# Fitting an antibody Fv to a stress-response A/B barrel protein

A surface that mixes exposed hydrophobic groups with acids and bases poses a chemical problem. A binder has to cover the nonpolar patches while leaving nearby charges either paired or open to water. The target here, a stress-response A/B barrel domain-containing protein from the leotiomyceta fungi, presents such a surface across helices, a loop and a strand.

Target sequence: MTTTGVMHLVLFKLKDSLTEEQVKEFCDDMLALKSLCVHHETREPYIINSSGGRDNSPEGAQGGFTHGFVVEFSNEEQRDYYVFKDPAHQAFVKKNSPRFDDVRVLDYTKSVY

Starting Fv: VH: QVQLQESGPGLVKPSETLSLTCTVSGFSMKKILYHWVRQAPGKGLEWLGVILSNKLVTYNTPFTSRLTISVDTSKNQFSLKLSSVTAADTAVYYCARSVNNALEHWGQGTLVTVSS VL: EIVLTQSPDFQSVTPKEKVTITCRASQSVFQYLHWYQQKPDQSPKLLIKHKSELVSGIPSRFSGSGSGTDFTLTINSLEAEDAATYYCQQSLLFPLTFGQGTKLEIK

Structure prediction before any mutation:
Amino acid sequence: MTTTGVMHLVLFKLKDSLTEEQVKEFCDDMLALKSLCVHHETREPYIINSSGGRDNSPEGAQGGFTHGFVVEFSNEEQRDYYVFKDPAHQAFVKKNSPRFDDVRVLDYTKSVY
Amino acid sequence: QVQLQESGPGLVKPSETLSLTCTVSGFSMKKILYHWVRQAPGKGLEWLGVILSNKLVTYNTPFTSRLTISVDTSKNQFSLKLSSVTAADTAVYYCARSVNNALEHWGQGTLVTVSS
Amino acid sequence: EIVLTQSPDFQSVTPKEKVTITCRASQSVFQYLHWYQQKPDQSPKLLIKHKSELVSGIPSRFSGSGSGTDFTLTINSLEAEDAATYYCQQSLLFPLTFGQGTKLEIK
């Protein structure tokens, strides 16, 4: 059991041309990763929590990004598996990458400043 | 400083297995990806596959039935085996490592010729 | 699989000139595009990572730019030692893929 969690923050700039249904499909796909991502060794889901939504920041500092998602892992090894190997994640990127113009990622270990 | 060095036989007979080892020095922490890349004489670079620190592998599609990449952490080595070789597998084979998906460190390369 | 197409395949160039090499991806790879230099009988050497980030130790005459599908490597004032073959590589999706290469020769 680790005492340090890893937070994976992802900002997407979805294309202006997407319909509301396409935006919903994108968001549903991203959130479904919590159940679809299964670690090959344990054969269990390993994402602790996942959430996201459309930007509604009033500050104007979002840089054109339209949606944000937060994915929580128990440790760096599980985050690395997600990023580099997980087939559900790879399929998500392949299907959905034509639907956004930009992506930005920031990861941190909780309480490590 | 990280260094990678390929080793193995330079000549392999058709239908046999090509076997190479990459020795890594300048020991580095987890999060390292180890790749094999090859280059046929006069041709471009072809990515073969990668092994992650947890021993997961991903192979380029044409090689999934013939290629095995493995690691021996006690020796700081990772290996390539390519079965059922033909003359088309003649190439310089490179090992390489990445941290952020760019291949930052490369071995010198070793020529493997497939010939009777 | 993401196909990368470089242009030109070959270019004969004069020292001190500005040289531009392009790489076009079959789909957006965002910033996940890298450039390598390979001199004869040598291993590839990483020049630019993530579209525009110059690798430490690489001369500042090299720069990268682009927009998701169309990327450019620029050599602002060519030196004789820059004669080499240049490759782009994407890392958005496995399998990792390289462009076919652009060979620069000194005229």
């Amino acid at each position: 059991m680790t005492t340090t969690g890893v937070m994976h923050l992802v900002l997407f700039k979805l294309k202006d041309s997407l319909t509301e249904e396409q935006v919903k499909e994108f968001c549903d796909d991203m959130l479904a990763l919590k159940s679809l991502c299964v670690h090959h060794e344990t054969r269990e889901p390993y994402i602790i929590n996942s959430s996201g939504g459309r930007d509604n920041s009033p500050e104007g500092a979002q840089g054109g990004f339209t949606h944000g998602f937060v994915v929580e892992f128990s440790n760096e090894e599980q985050r690395d598996y997600y990023v580099f190997k997980d087939p559900a994640h790879q399929a998500f990127v392949k299907k959905n990458s034509p639907r956004f113009d930009d992506v930005r990622v920031l990861d941190y270990t909780k309480s490590v400043y | 400083q990280v260094q990678l060095q390929e080793s193995g036989p330079g000549l392999v007979k058709p239908s046999e297995t090509l076997s190479l080892t990459c020795t890594v020095s300048g020991f580095s922490m987890k999060k390292i990806l180890y790749h094999w890349v090859r280059q046929a004489p006069g041709k471009g670079l072809e990515w073969l596959g990668v092994i992650l620190s947890n021993k997961l592998v991903t192979y380029n599609t044409p090689f999934t039935s013939r290629l095995t990449i493995s690691v021996d952490t006690s020796k700081n080595q990772f290996s390539l085996k390519l079965s059922s070789v033909t003359a088309a597998d003649t190439a310089v084979y490179y090992c390489a490592r990445s941290v952020n998906n760019a291949l930052e460190h490369w071995g010198q390369g070793t020529l493997v010729t497939v010939s009777s | 699989e993401i196909v990368l197409t470089q242009s030109p395949d070959f270019q004969s160039v004069t020292p001190k000139e500005k040289v531009t090499i392009t790489c076009r991806a079959s789909q957006s790879v965002f910033q996940y595009l890298h450039w390598y230099q390979q001199k004869p009988d040598q291993s590839p050497k990483l020049l630019i990572k993530h579209k525009s980030e110059l690798v430490s130790g690489i001369p500042s005459r090299f720069s990268g730019s682009g927009s998701g599908t169309d990327f450019t490597l620029t050599i602002n004032s060519l030196e004789a030692e820059d004669a080499a073959t240049y490759y782009c590589q994407q890392s958005l999706l496995f399998p990792l893929t390289f462009g076919q290469g652009t060979k620069l020769e000194i005229k």

Every structure and outcome below is a computed prediction, and no binding was measured. Residues are numbered sequentially along each chain, without an antibody numbering scheme. Binder residues are marked VH or VL, and unmarked residues belong to the target. Each variant is compared with the reference, the best design so far, which at first is the starting Fv.

## VL Y32V

Replacing tyrosine with valine in CDR-L1 makes the modelled interaction weaker. VL Tyr32 only grazes the target's Val103, and the variant cannot be placed with confidence, so the contacts do not explain the loss. The ring may help support its own loop. The tyrosine stays.

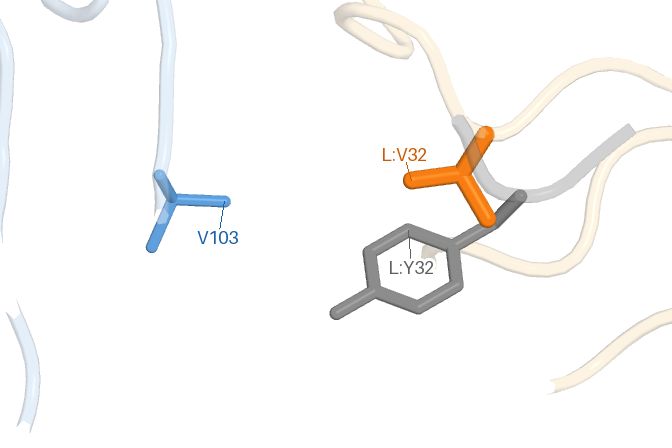
VL Y32V beside target Val103, with the old side chain in gray, the new one in orange and the target in blue. The close-ups each come from a single predicted structure, whose polar contacts are dashed; the discussion ignores those that don't recur across predictions.

## VL F30V

This variant is expected to be a much stronger binder, and it becomes the reference. VL Phe30, in CDR-L1, lies against Ser97, Phe100, Asp101, Asp102 and Val103, where a target helix gives way to a loop and a strand. Valine keeps Ser97, Phe100 and Asp102.

Its neighbours also change. VL Ser28 gains a backbone hydrogen bond to Ser97 and contact with Pro98, and VL Gln31 gains a hydrogen bond to Asp102, while VL Gln27 loses its bond to Ser97. A smaller side chain plausibly lets the whole loop settle against this largely polar stretch.

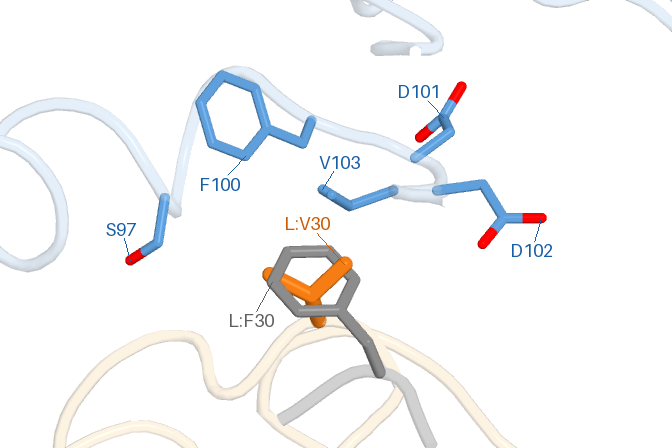
VL F30V with target Ser97, Phe100, Asp101, Asp102 and Val103.

## VL L93Y

With tyrosine at this CDR-L3 position, the modelled interaction gets far weaker. VL Leu93 rests on Gln90, Val93 and Lys94, a helix face where valine and the carbon stems of longer side chains suit an aliphatic partner. The variant yields no reliable binding geometry, so a poor fit for the rigid ring is only an inference. Leucine is retained.

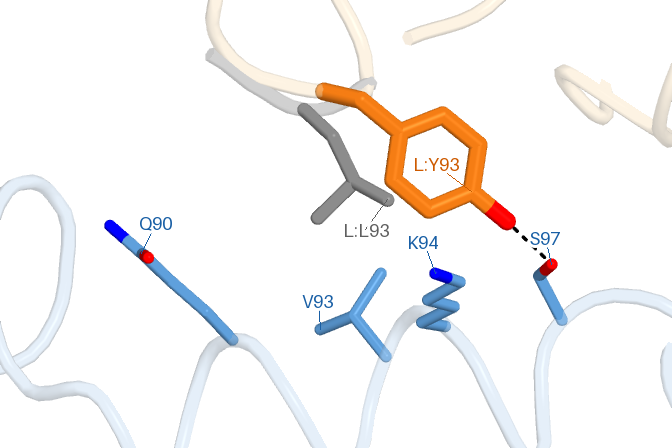
VL L93Y with target Gln90, Val93, Lys94 and Ser97.

## VL Q31K

Lysine in place of this CDR-L1 glutamine strengthens the modelled interaction. VL Gln31 hydrogen-bonds to Asp102 and to the backbone of Val103. Lysine keeps the backbone bond and forms a salt bridge with Asp102. It also brings a positive charge near Arg104, but the pairing with the acid appears to outweigh that repulsion. The reference now carries VL F30V+Q31K.

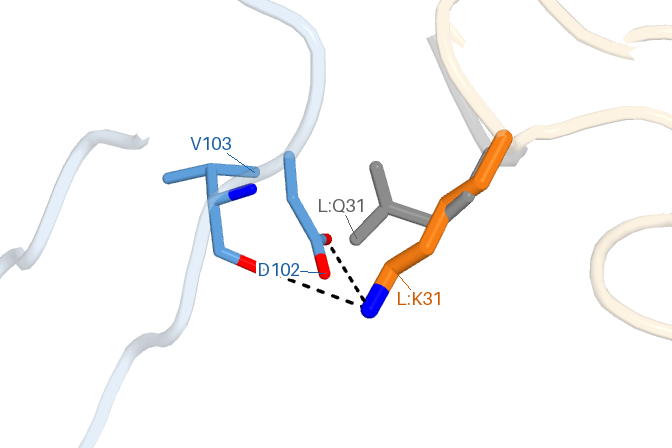
VL Q31K with target Asp102 and Val103.

## VH L52F

Predicted binding is essentially unchanged by this CDR-H2 substitution. Leucine and phenylalanine both sit against Asp80 and Phe84, so the ring finds no new partner. Elsewhere, VL Gln27 gains a hydrogen bond to the Lys94 backbone, without evident benefit. An aromatic residue on the target does not necessarily call for another opposite it, and the reference keeps leucine.

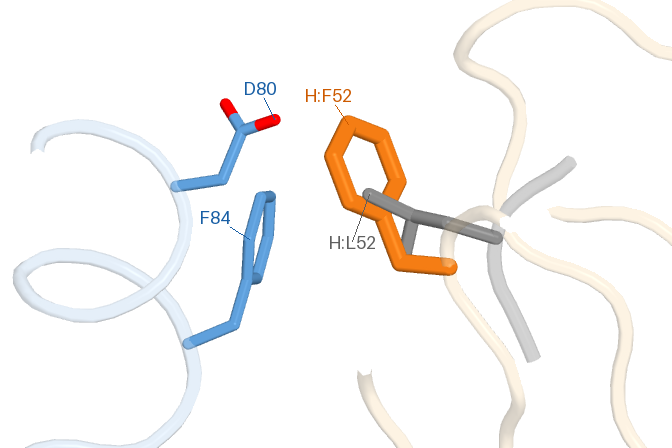
VH L52F with target Asp80 and Phe84.

## VH V57A

Trimming this CDR-H2 valine to alanine leaves the modelled interaction about as strong as before. VH Val57 bonds to Lys85 through its own backbone, which alanine does too, probably explaining the tolerance. Across the interface, VL Lys31 trades its bond to the Val103 backbone for packing against Asp102. The substitution is not carried forward.

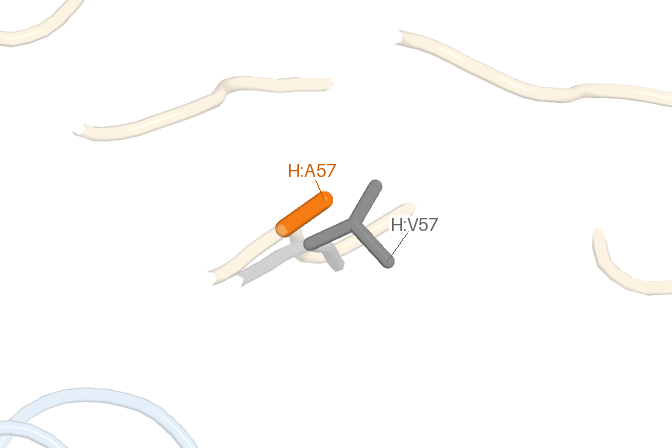
VH V57A, with no target residue near enough to be drawn.

## VL L93Y on the VL F30V+Q31K background

Made in the current reference, this substitution is expected to give a much weaker binder. VL Leu93 here touches Val93 and Lys94, whereas tyrosine keeps only Lys94. Taken with the earlier result, this suggests that the long, flat phenol cannot reproduce the fit of branched leucine against the target's Val93. The reference stands.

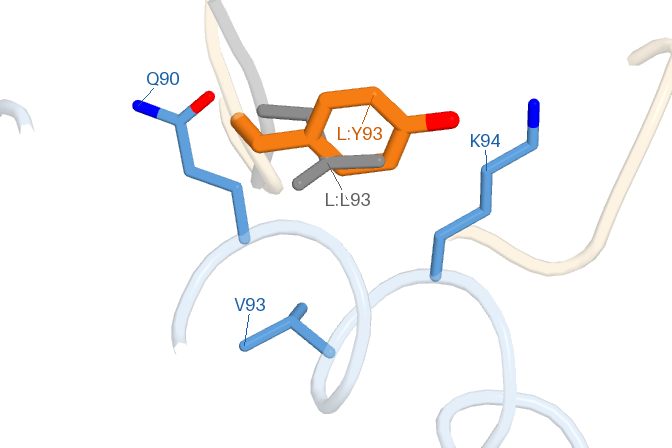
VL L93Y with target Gln90, Val93 and Lys94.

## VH L33V

The modelled interaction gets stronger when this CDR-H1 leucine becomes valine. Both side chains contact Phe84, and the only gain is a distant hydrogen bond from VL Gln27 to the Lys94 backbone. That bond also appears with VH L52F, to no advantage, so the contacts do not readily explain the result. The shorter, less flexible valine may meet the ring with less strain. VH L33V joins VL F30V+Q31K in the reference.

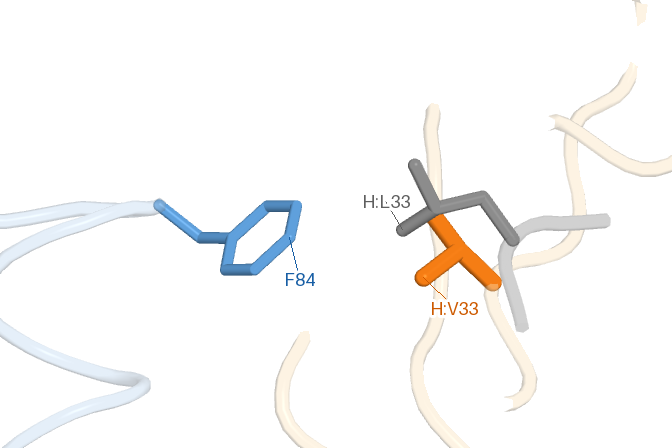
VH L33V with target Phe84.

## VH I32V

Shortening the adjacent CDR-H1 isoleucine makes little difference to predicted binding. Neither residue is in consistent contact with the target. VH Lys31 loses a salt bridge with Asp80 but also escapes the like charge of Arg79, and these effects may offset each other. Isoleucine remains.

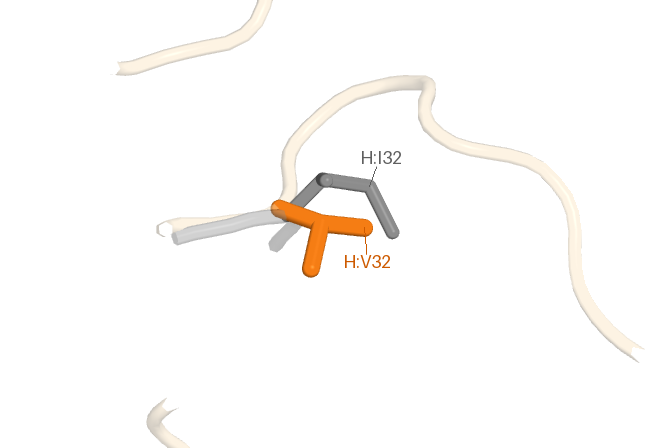
VH I32V, with no target residue close enough to show.

## VH N54K

A weaker binder is expected from this CDR-H2 substitution. VH Asn54 hydrogen-bonds to Asp80, while lysine finds no lasting partner. A nearby acid does not guarantee a salt bridge: the short amide seems to have the reach and direction needed, which the long, mobile lysine lacks. The reference keeps asparagine.

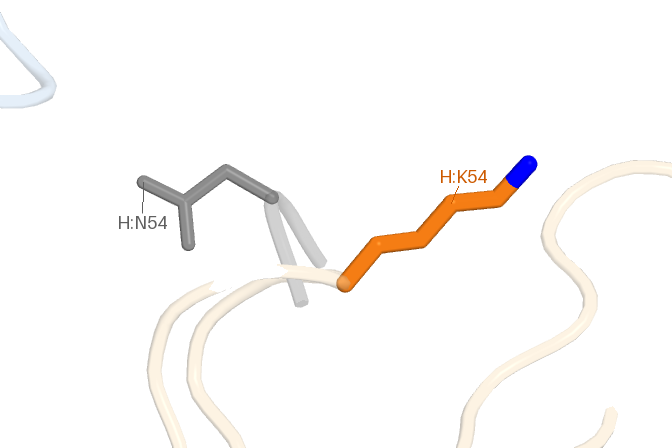
VH N54K, with the old binder laid onto the new pose and no target residue near enough to be drawn.

## VH T58V

Exchanging this CDR-H2 threonine for valine weakens the modelled interaction greatly. The two are similar in shape, but valine has a methyl where threonine has a hydroxyl. In the reference, VH Thr58 hydrogen-bonds to the backbone of Phe84; valine merely brushes that residue.

VH Val33 also loses Phe84, and VH Lys31 loses both its Asp80 salt bridge and its proximity to Arg79. New contacts, from VH Leu56 to Phe84 and from VL Lys31 and VL Tyr32 to Asp102, do not compensate. The hydroxyl probably helps position VH on the helix, and threonine stays.

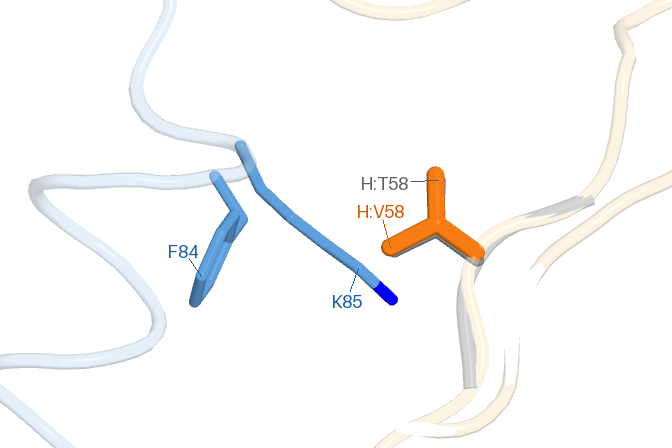
VH T58V with target Phe84 and Lys85, the old binder laid onto the new pose.

## VL V30I

With isoleucine at this CDR-L1 position, predicted binding holds level. It touches Ser97, Phe100 and Asp102, as valine does, but misses Asp101, which valine reaches in the current reference. VL Ser28 loses its packing against Ser97 and a bond to that residue's backbone, and VL Tyr32 leaves Val103. The site seems to accept either branched aliphatic residue more readily than the original phenylalanine. Valine is kept.

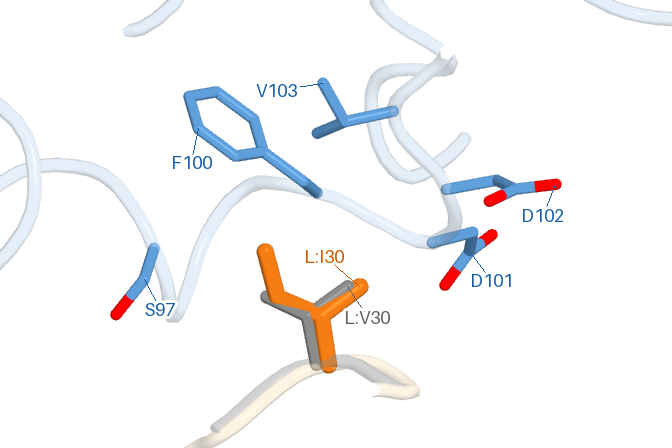
VL V30I with target Ser97, Phe100, Asp101, Asp102 and Val103.

## VH L56V

This CDR-H2 variant is expected to bind about as well as the reference. VH Leu56 lies against Asp80 and Tyr81, while valine meets Glu77 and Asp80. VL Ser28 again loses part of its hold on Ser97. One modest aliphatic contact along the helix apparently serves as well as another, and the reference is unchanged.

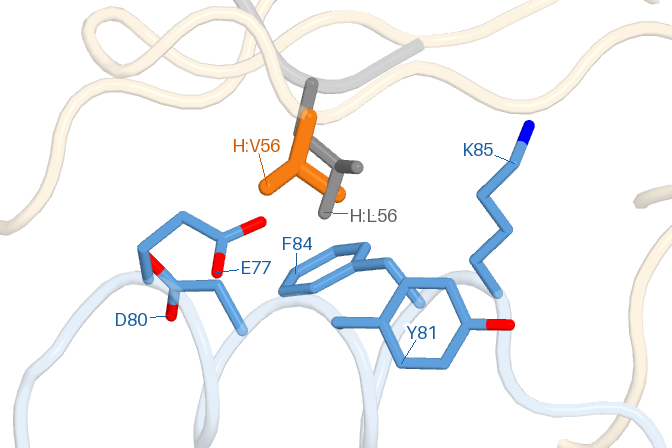
VH L56V with target Glu77, Asp80, Tyr81, Phe84 and Lys85.

## VH L56W

Tryptophan at the same position makes the modelled interaction much weaker. The indole keeps Tyr81 and reaches Glu77 and Lys85, but gives up Asp80. Around it, VH Val33 loses Phe84, VH Leu52 loses Asp80, and VH Thr58 loses its bond to the Phe84 backbone. Since leucine and valine are both tolerated, the likely cause is bulk that pushes neighbouring residues off the helix. Leucine stays.

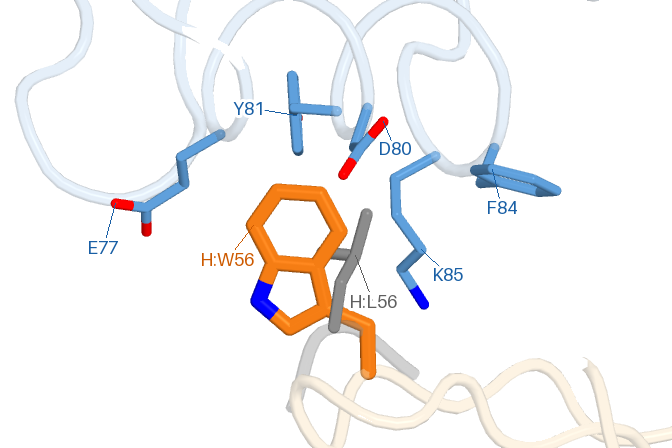
VH L56W with target Glu77, Asp80, Tyr81, Phe84 and Lys85.

## VH N54F

Predicted binding weakens when phenylalanine replaces this CDR-H2 asparagine. The ring cannot make the hydrogen bond to Asp80 and forms no stable contact of its own. VH Val33 also loses Phe84, and VL Ser28 its bond to the Ser97 backbone. A charged and an aromatic replacement both fare poorly, which points to the lost Asp80 bond as the shared cause. Asparagine is retained.

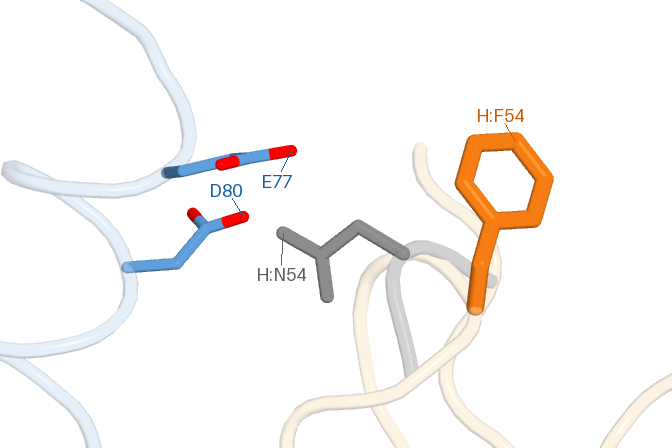
VH N54F with target Glu77 and Asp80.

## The design with VH L33V and VL F30V+Q31K

The best design overall carries VH L33V and VL F30V+Q31K. It is expected to be a much stronger binder than the starting Fv, and its interface is predicted with confidence.

Final Fv: VH: QVQLQESGPGLVKPSETLSLTCTVSGFSMKKIVYHWVRQAPGKGLEWLGVILSNKLVTYNTPFTSRLTISVDTSKNQFSLKLSSVTAADTAVYYCARSVNNALEHWGQGTLVTVSS VL: EIVLTQSPDFQSVTPKEKVTITCRASQSVVKYLHWYQQKPDQSPKLLIKHKSELVSGIPSRFSGSGSGTDFTLTINSLEAEDAATYYCQQSLLFPLTFGQGTKLEIK

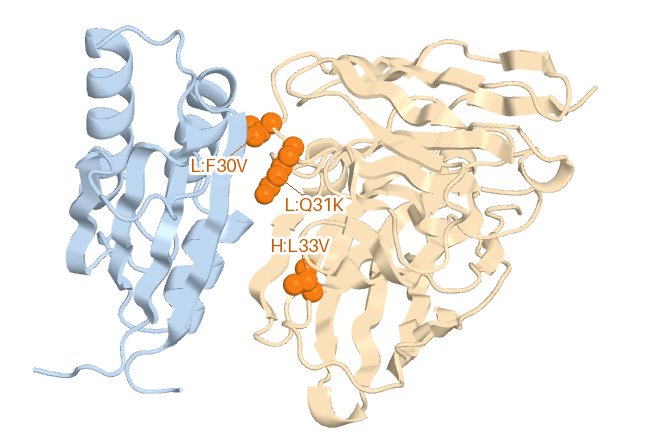
The whole final complex, with the target in pale blue, the binder in pale orange and the side chains that differ from the start as orange spheres.

## What this target wants from a binder

Around the target's Asp80 and Phe84, the predictions favor moderately sized hydrophobic residues alongside short polar ones. Phe84 is covered by VH Val33, VH Leu52 and VL Phe94, with valine preferred to leucine at VH position 33. VH Asn54 supplies an amide for Asp80, and VH Thr58 a hydroxyl for the Phe84 backbone. There is latitude for leucine or phenylalanine at VH 52, leucine or valine at VH 56, and valine or alanine at VH 57.

From Gln90 to Val103, the predictions favor leucine at VL 93 against the helix, valine or isoleucine at VL 30 beside Phe100, and lysine at VL 31 to pair with Asp102. Tyrosine is preferred to valine at VL 32, though the reason is unclear.

The models argue against large aromatics at VL 30, VL 93 and VH 56, and against giving up the hydrogen bonds at VH 54 and VH 58. On this surface, they favor side chains that fit while leaving their neighbours room to reach the target.